Client: The target is a bacterial toxin, with this sequence: MKNFEWNEEKNKWLRERRDISFEEIAFYIENGGLLDTYKHPNQDRYHRQSIFVVRTDSYMYIVPYLEEESYYFLKTIIPHSRAKKRYSEGGK

The starting minibinder is: QEPLSEEELEAIAEHLGYLREDNPEARGVVEAVAAAVYEEMRRELPEIKDPDVLGGWVYLVLESVVEANGGFTSETEEQLLASLAASQ

Modelled complex:
């Protein structure tokens, strides 16, 4: 597994706004929470663009990222809306 | 070329909302543009049935364009839409 990197200002914002951090996402990816990985087939147009689908204890998340040569650069953390809508009144 | 379902339209709006919330420079991106990107991703990734996953691609593609251009103007929009049309 490549190392995970991210913008720390975005990470602080996510903790405050969405109650989830890149550190938590990285932990779940490495500990059985990685449900799916998608790489765009058109790498000429969508260079290194990829998506993790991650399950935590309570929620499922869409995690857009760039796959660099030696690391994954995590862009943001988006709650999976279908699962969230059925069982949650909190997170966004 | 299939019409967008209500669930798909909802996912588009939600992911555009996250894009704008995360990136103030993306506030020029409108729903019609996000829908165009969504339709292209759905066409190119037919095995993906989950609108939230396709919405994640919409986020990533548009965020990359916004970052590359320092925002999203009518010129940026025109170039993106032309690029999507050329891929068909």
């Amino acid at each position: 597994m490549k190392n995970f990197e991210w913008n720390e200002e975005k990470n602080k914002w996510l903790r405050e706004r969405r109650d989830i951090s890149f550190e938590e996402i990285a932990f779940y990816i490495e500990n059985g929470g990685l449900l799916d990985t998608y790489k765009h087939p058109n790498q000429d147009r969508y260079h290194r663009q990829s998506i993790f689908v991650v399950r935590t204890d309570s929620y499922m998340y869409i995690v857009p990222y760039l796959e660099e040569e030696s690391y994954y650069f995590l862009k943001t953390i988006i709650p999976h809306s279908r699962a969230k809508k059925r069982y949650s009144e909190g997170g966004k | 070329q299939e019409p967008l379902s209500e669930e798909e339209l909802e996912a588009i709006a939600e992911h555009l909302g996250y894009l704008r919330e995360d990136n103030p420079e993306a506030r020029g991106v409108v729903e019609a543009v996000a829908a165009a990107v969504y339709e292209e991703m759905r066409r190119e990734l037919p095995e993906i049935k989950d609108p939230d996953v396709l919405g994640g691609w919409v986020y990533l593609v548009l965020e990359s364009v916004v970052e590359a251009n320092g925002g999203f103007t009518s010129e940026t929009e025109e170039q993106l839409l032309a690029s999507l049309a050329a891929s068909q």

Consultant: All the structures and effects here come from computational predictions of the interface, not from measurements.

Client: What happens with E21M in the binder's first helix, together with I48V in a loop?

Consultant: Glu21 rests against the toxin's Trp13 and forms salt bridges with its Arg17 and Arg18, while Ile48 meets the toxin's Tyr38. The pair is predicted to be strongly damaging. Val48 still reaches Tyr38, but Met21 finds no stable partner, and the binder's Asp22 also loses its salt bridge to Arg18. Disrupting this charged patch may contribute, though the smaller side chain at 48 could matter too.

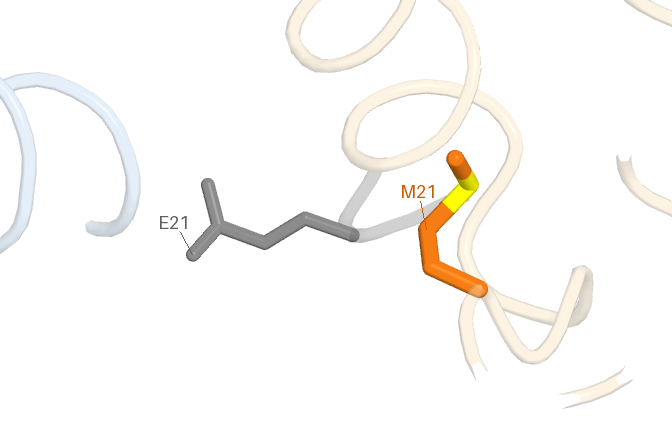
The E21M site, old binder overlaid on the new pose, with the old side chain gray, the new one orange and no toxin residue (blue in close-ups) near enough to draw. Dashes in these pictures mark polar contacts in a single prediction; some don't hold up in repeat predictions, and the text doesn't count them.

Client: And E14M with D22S, both in the first helix?

Consultant: Glu14 hydrogen-bonds to the toxin's Ser81. Asp22 touches the toxin's Trp13, pairs with its Arg18 and hydrogen-bonds to its Thr76. This variant is predicted to be severely damaging. Met14 lies against Pro79 of the toxin and makes a backbone hydrogen bond with Arg18, but Ser22 holds nothing steadily. A short, neutral serine probably cannot replace the acid, although the two effects cannot be separated.

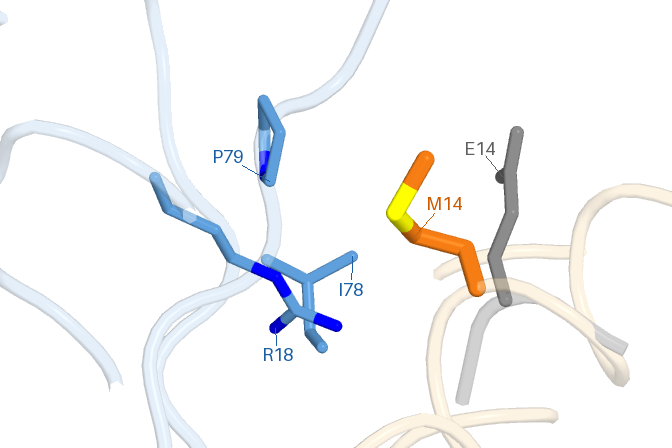
E14M near the toxin's Arg18, Ile78 and Pro79, with the old binder overlaid on the new pose.

Client: What about Y18M in the first helix and E44D in the second?

Consultant: Tyr18 lies against the toxin's Arg18, Ile78 and Pro79, and Glu44 touches and hydrogen-bonds to its His40. Together the substitutions are predicted to be highly damaging. Met18 keeps Arg18 and Ile78 but loses Pro79, and the shorter Asp44 only grazes the toxin's His40 and Pro41. Losing the broad aromatic ring is a plausible cause, but it is not isolated here.

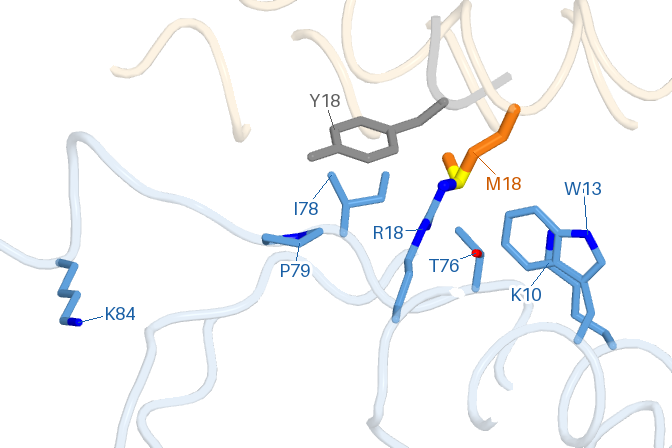
Y18M among toxin residues including Arg18, Ile78 and Pro79.

Client: How does D22E fare on its own?

Consultant: The binder's Asp22 sits among the toxin's Trp13, Arg18 and Thr76. Lengthening it is predicted to be advantageous, and this variant becomes the parent sequence. Glu22 keeps those partners, fits more closely against Arg18 and Thr76, and adds a salt bridge to the toxin's Lys10, which also gains a hydrogen bond from the binder's Tyr59. The extra methylene probably lets the carboxylate reach both positive side chains.

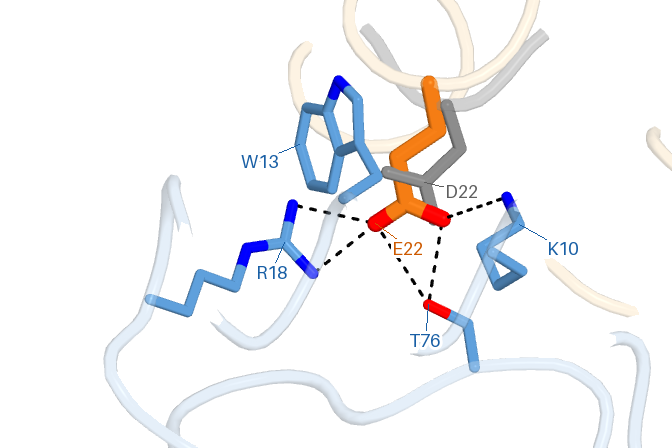
D22E with the toxin's Lys10, Trp13, Arg18 and Thr76.

Client: What of L45M, in the loop after the second helix, with W57F in the third helix?

Consultant: Leu45 touches the toxin's Pro41, and Trp57 covers its Tyr38, Lys39, His40, Gln49, Ser50 and Ile51. The combination is predicted to be advantageous, so both substitutions join Glu22 in the parent sequence. Met45 reaches His40 as well as Pro41, while Phe57 retains Tyr38, His40, Ser50 and Ile51. The binder's Met41 now meets His40 too. A smaller ring and a flexible methionine may fit better around that histidine, but neither can take the credit alone.

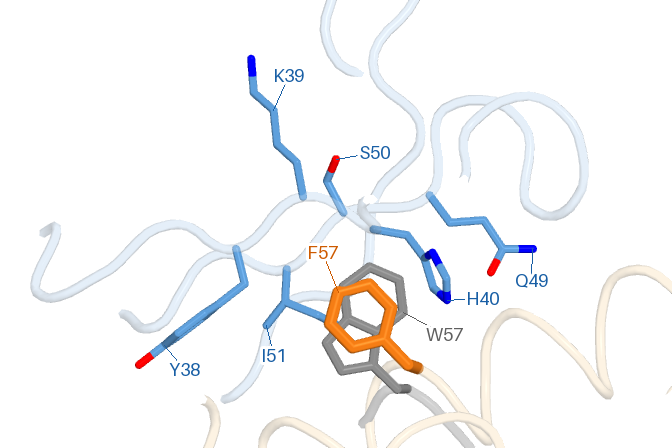
W57F beside toxin residues including Tyr38, His40, Ser50 and Ile51.

Client: Does H15F, in the first helix, change anything?

Consultant: His15 leans on the toxin's Ile78. Phenylalanine is predicted to be tolerated, with no real gain, so the parent sequence stays. Phe15 touches the toxin's Ile62 as well as Ile78, while the binder's Met41 slips off the toxin's His40. Either ring seems adequate for this nonpolar surface.

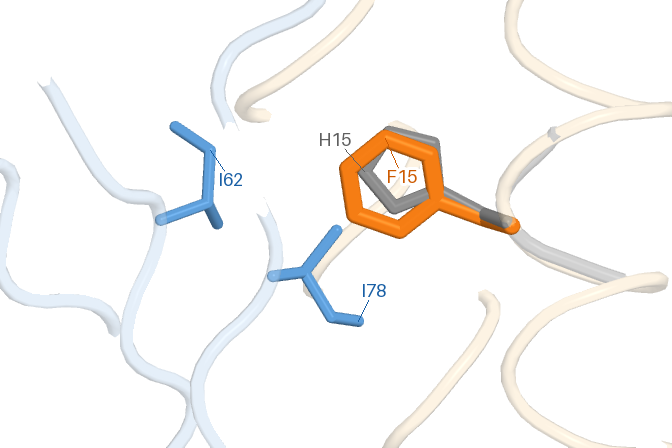
H15F with the toxin's Ile62 and Ile78.

Client: And N23Y, in the loop after that helix?

Consultant: Asn23 has no lasting contact with the toxin. The substitution is predicted to be neutral and is not kept. Tyr23 only brushes the toxin's Lys10, which loses its hydrogen bond to the binder's Tyr59. The position is probably too peripheral for a large ring to help.

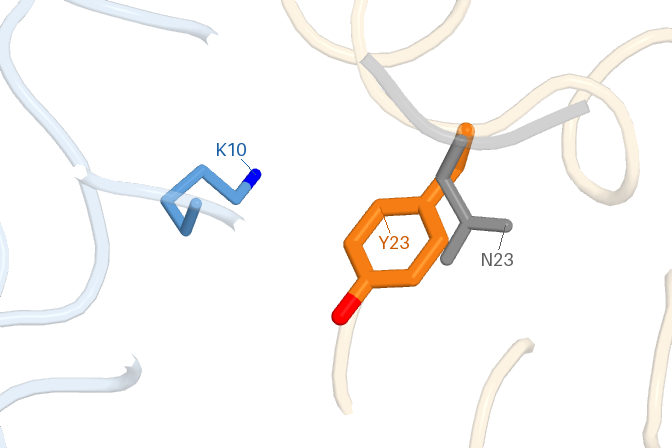
N23Y near the toxin's Lys10.

Client: What do M41Q in the second helix and V58G in the third do?

Consultant: Met41 nestles against the toxin's His40 and Tyr46, whereas Val58 has no steady partner on the toxin. This pair is predicted to be very damaging. Gln41 hydrogen-bonds to His40 but gives up the nonpolar packing, and Gly58 remains out of contact. Glycine also tends to destabilize helices, so the cost could come from the interface, the binder's own fold, or both.

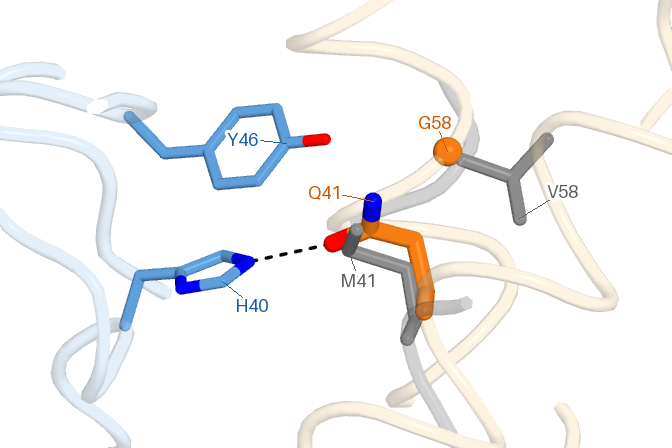
M41Q and V58G, with the toxin's His40 and Tyr46.

Client: How about A32S, in the second helix?

Consultant: Ala32 makes no consistent contact with the toxin. Serine is predicted to be tolerated, leaving the parent sequence as it is. Ser32 is no more involved, and a small change away from the interface presumably goes unnoticed.

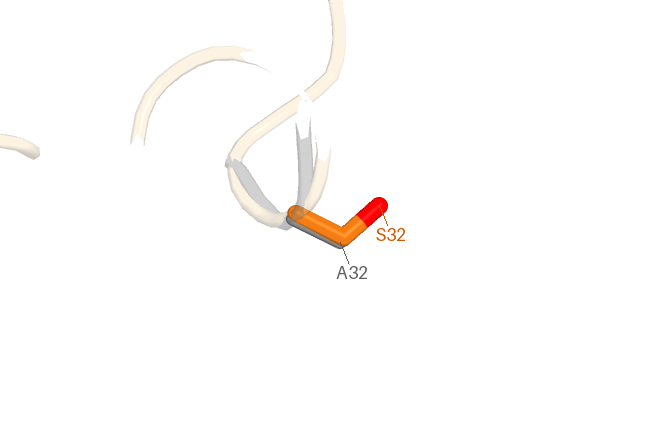
A32S, with no toxin residue near enough to draw.

Client: What follows from E10S in the first helix plus E44L in the second?

Consultant: In the parent sequence, Glu10 forms a salt bridge with the toxin's Arg82, and Glu44 rests on its His40. The variant is predicted to be tolerated but no better, and is set aside. Ser10 loses contact, Leu44 shifts to the toxin's Pro41, and the binder's Glu14 lets go of the toxin's Ser81. These polar interactions appear dispensable. Since position 44 can do without glutamate here, suspicion in the earlier Y18M and E44D pair leans toward the lost tyrosine.

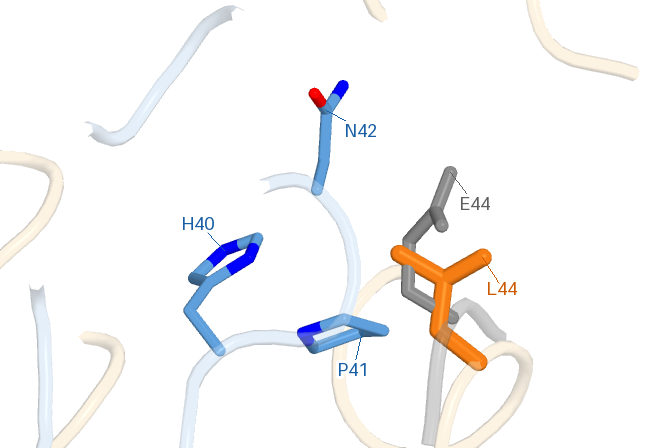
E44L with the toxin's His40, Pro41 and Asn42.

Client: And S83E, in the fourth helix?

Consultant: Ser83 hydrogen-bonds to the toxin's Arg45, through both side chain and backbone. Glutamate here is predicted to be strongly damaging. Glu83 does form a salt bridge with Arg45, but the hydrogen bonds go, and the binder's Met41 and Glu44 lose the toxin's Tyr46 and His40, respectively. The longer side chain probably disturbs a close fit, which complementary charge cannot make up for.

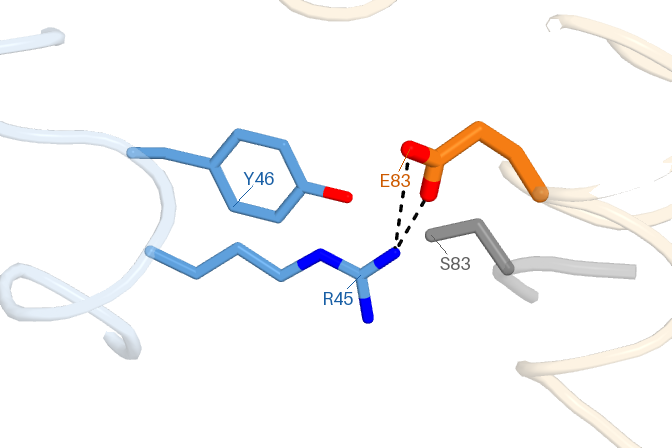
S83E with the toxin's Arg45 and Tyr46, the old binder overlaid on the new pose.

Client: What about its neighbor, with L84M?

Consultant: Leu84 only skims the toxin's Arg45 and Tyr46. Methionine is predicted to be neutral, so it is not carried forward. Met84 is just as marginal, and although the binder's Glu40 picks up polar contacts with both toxin residues, they bring no evident benefit. One nonpolar side chain seems as good as the other at this edge.

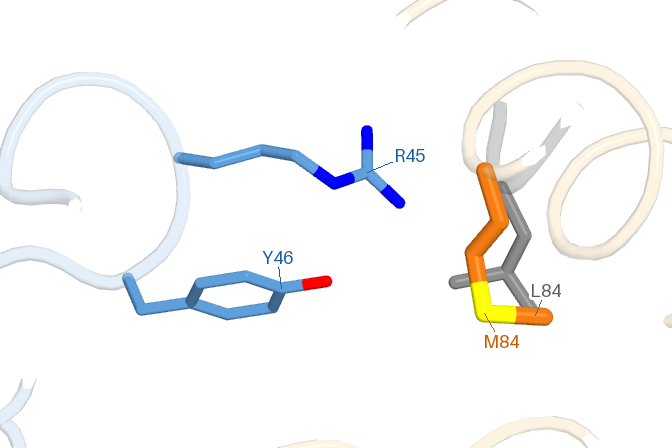
L84M near the toxin's Arg45 and Tyr46.

Client: How does E21D turn out?

Consultant: The binder's Glu21 currently touches the toxin's Trp13 and pairs with its Arg18. Shortening it is predicted to be tolerated, and the parent sequence is unchanged. Asp21 loses the salt bridge and hardly reaches Trp13. That bridge therefore looks optional, at least with Glu22 alongside, so its loss alone may not explain the result for E21M with I48V.

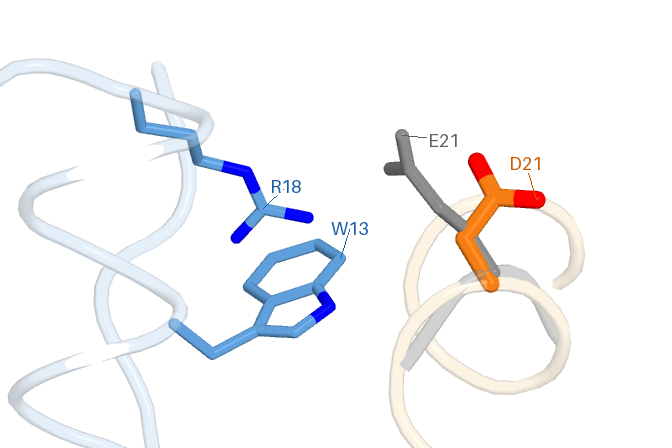
E21D with the toxin's Trp13 and Arg18.

Client: And the same shortening in E10D?

Consultant: The binder's Glu10 pairs with the toxin's Arg82. This substitution is predicted to be neutral and is not adopted. Asp10 makes no stable contact, which, like the serine earlier, suggests that this salt bridge contributes little.

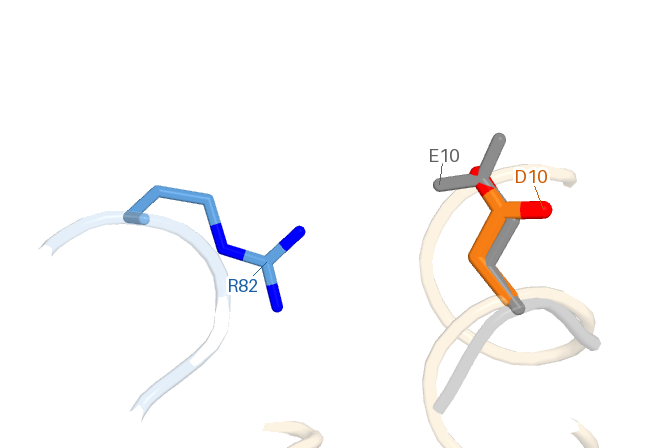
E10D near the toxin's Arg82.

Client: What happens with G56M and F57T, side by side in the third helix?

Consultant: Gly56 lies just within reach of the toxin's Ile51, Ile62 and Pro64, and Phe57 sits against its Tyr38, His40, Ser50 and Ile51. The variant is predicted to be severely damaging. The binder shifts, with Met56 pressing on Tyr38, Ile51 and Ile62 and Thr57 left touching the toxin's Pro41. The binder's His15 and Met41 lose their contacts. Added bulk at 56 may push the helix aside, while threonine probably cannot fill the ring's place.

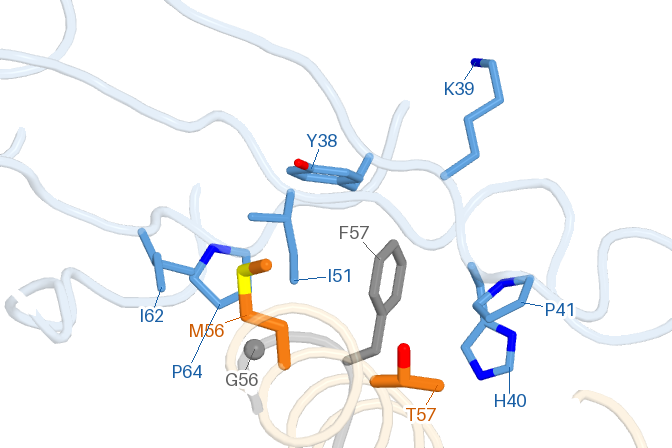
G56M and F57T among toxin residues including Tyr38, Pro41, Ile51 and Ile62.

Client: And F57I alone?

Consultant: The binder's Phe57 spans the toxin's Tyr38, His40, Ser50 and Ile51. Isoleucine is predicted to be damaging, though less so than the preceding pair, and phenylalanine stays. Ile57 keeps only Ile51. Being hydrophobic is apparently not enough, as this surface seems to need a broad, flat ring.

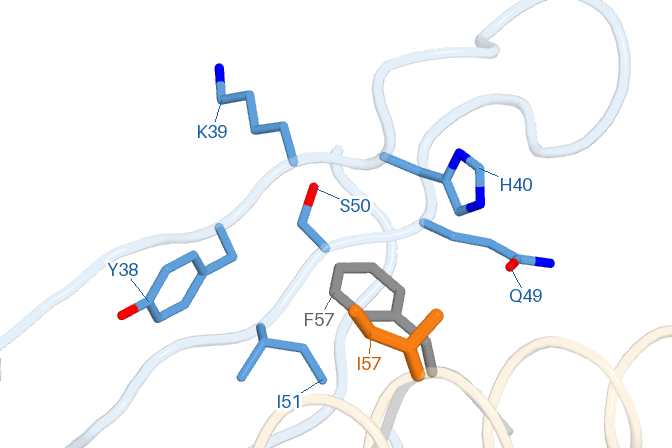
F57I with toxin residues including Tyr38, His40, Ser50 and Ile51.

Client: Which design is best overall?

Consultant: The one carrying D22E, L45M and W57F, which is predicted to improve on the start and has a confidently modelled interface: QEPLSEEELEAIAEHLGYLREENPEARGVVEAVAAAVYEEMRREMPEIKDPDVLGGFVYLVLESVVEANGGFTSETEEQLLASLAASQ

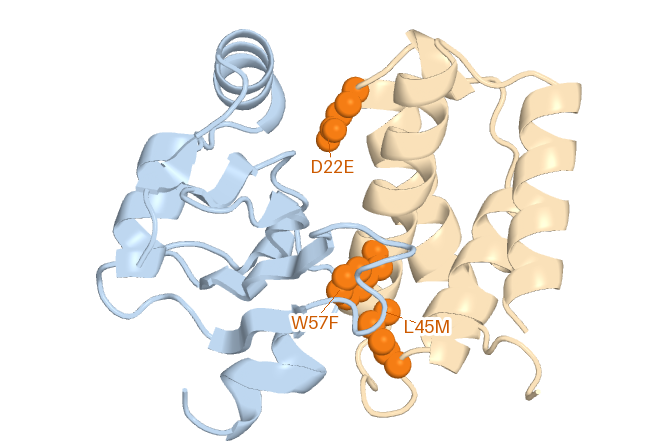
The final complex, toxin pale blue and binder pale orange, with side chains that differ from the start as orange spheres.

Client: So what does this toxin want from a binder?

Consultant: The predictions favor glutamate at binder position 22, long enough to bridge the toxin's Lys10 and Arg18, an aromatic ring at 57 against its Tyr38, His40 and Ile51, and a small serine at 83 beside its Arg45. Less certainly, because they change only in pairs, they favor methionines at binder positions 41 and 45 around the toxin's His40, tyrosine at 18 over its Ile78 and Pro79, and glycine at 56. The binder's Asp52 and Tyr59, which meet the toxin's His80 and Ile78 respectively, also line the interface but are untested.

Binder positions 10, 15, 23, 32, 44 and 84 accept some change without gain, and 21 accepts a shorter acid. The predictions argue against losing the ring at 57 or putting glutamate at 83, and more tentatively against serine at 22, bulk at 56 or glycine at 58.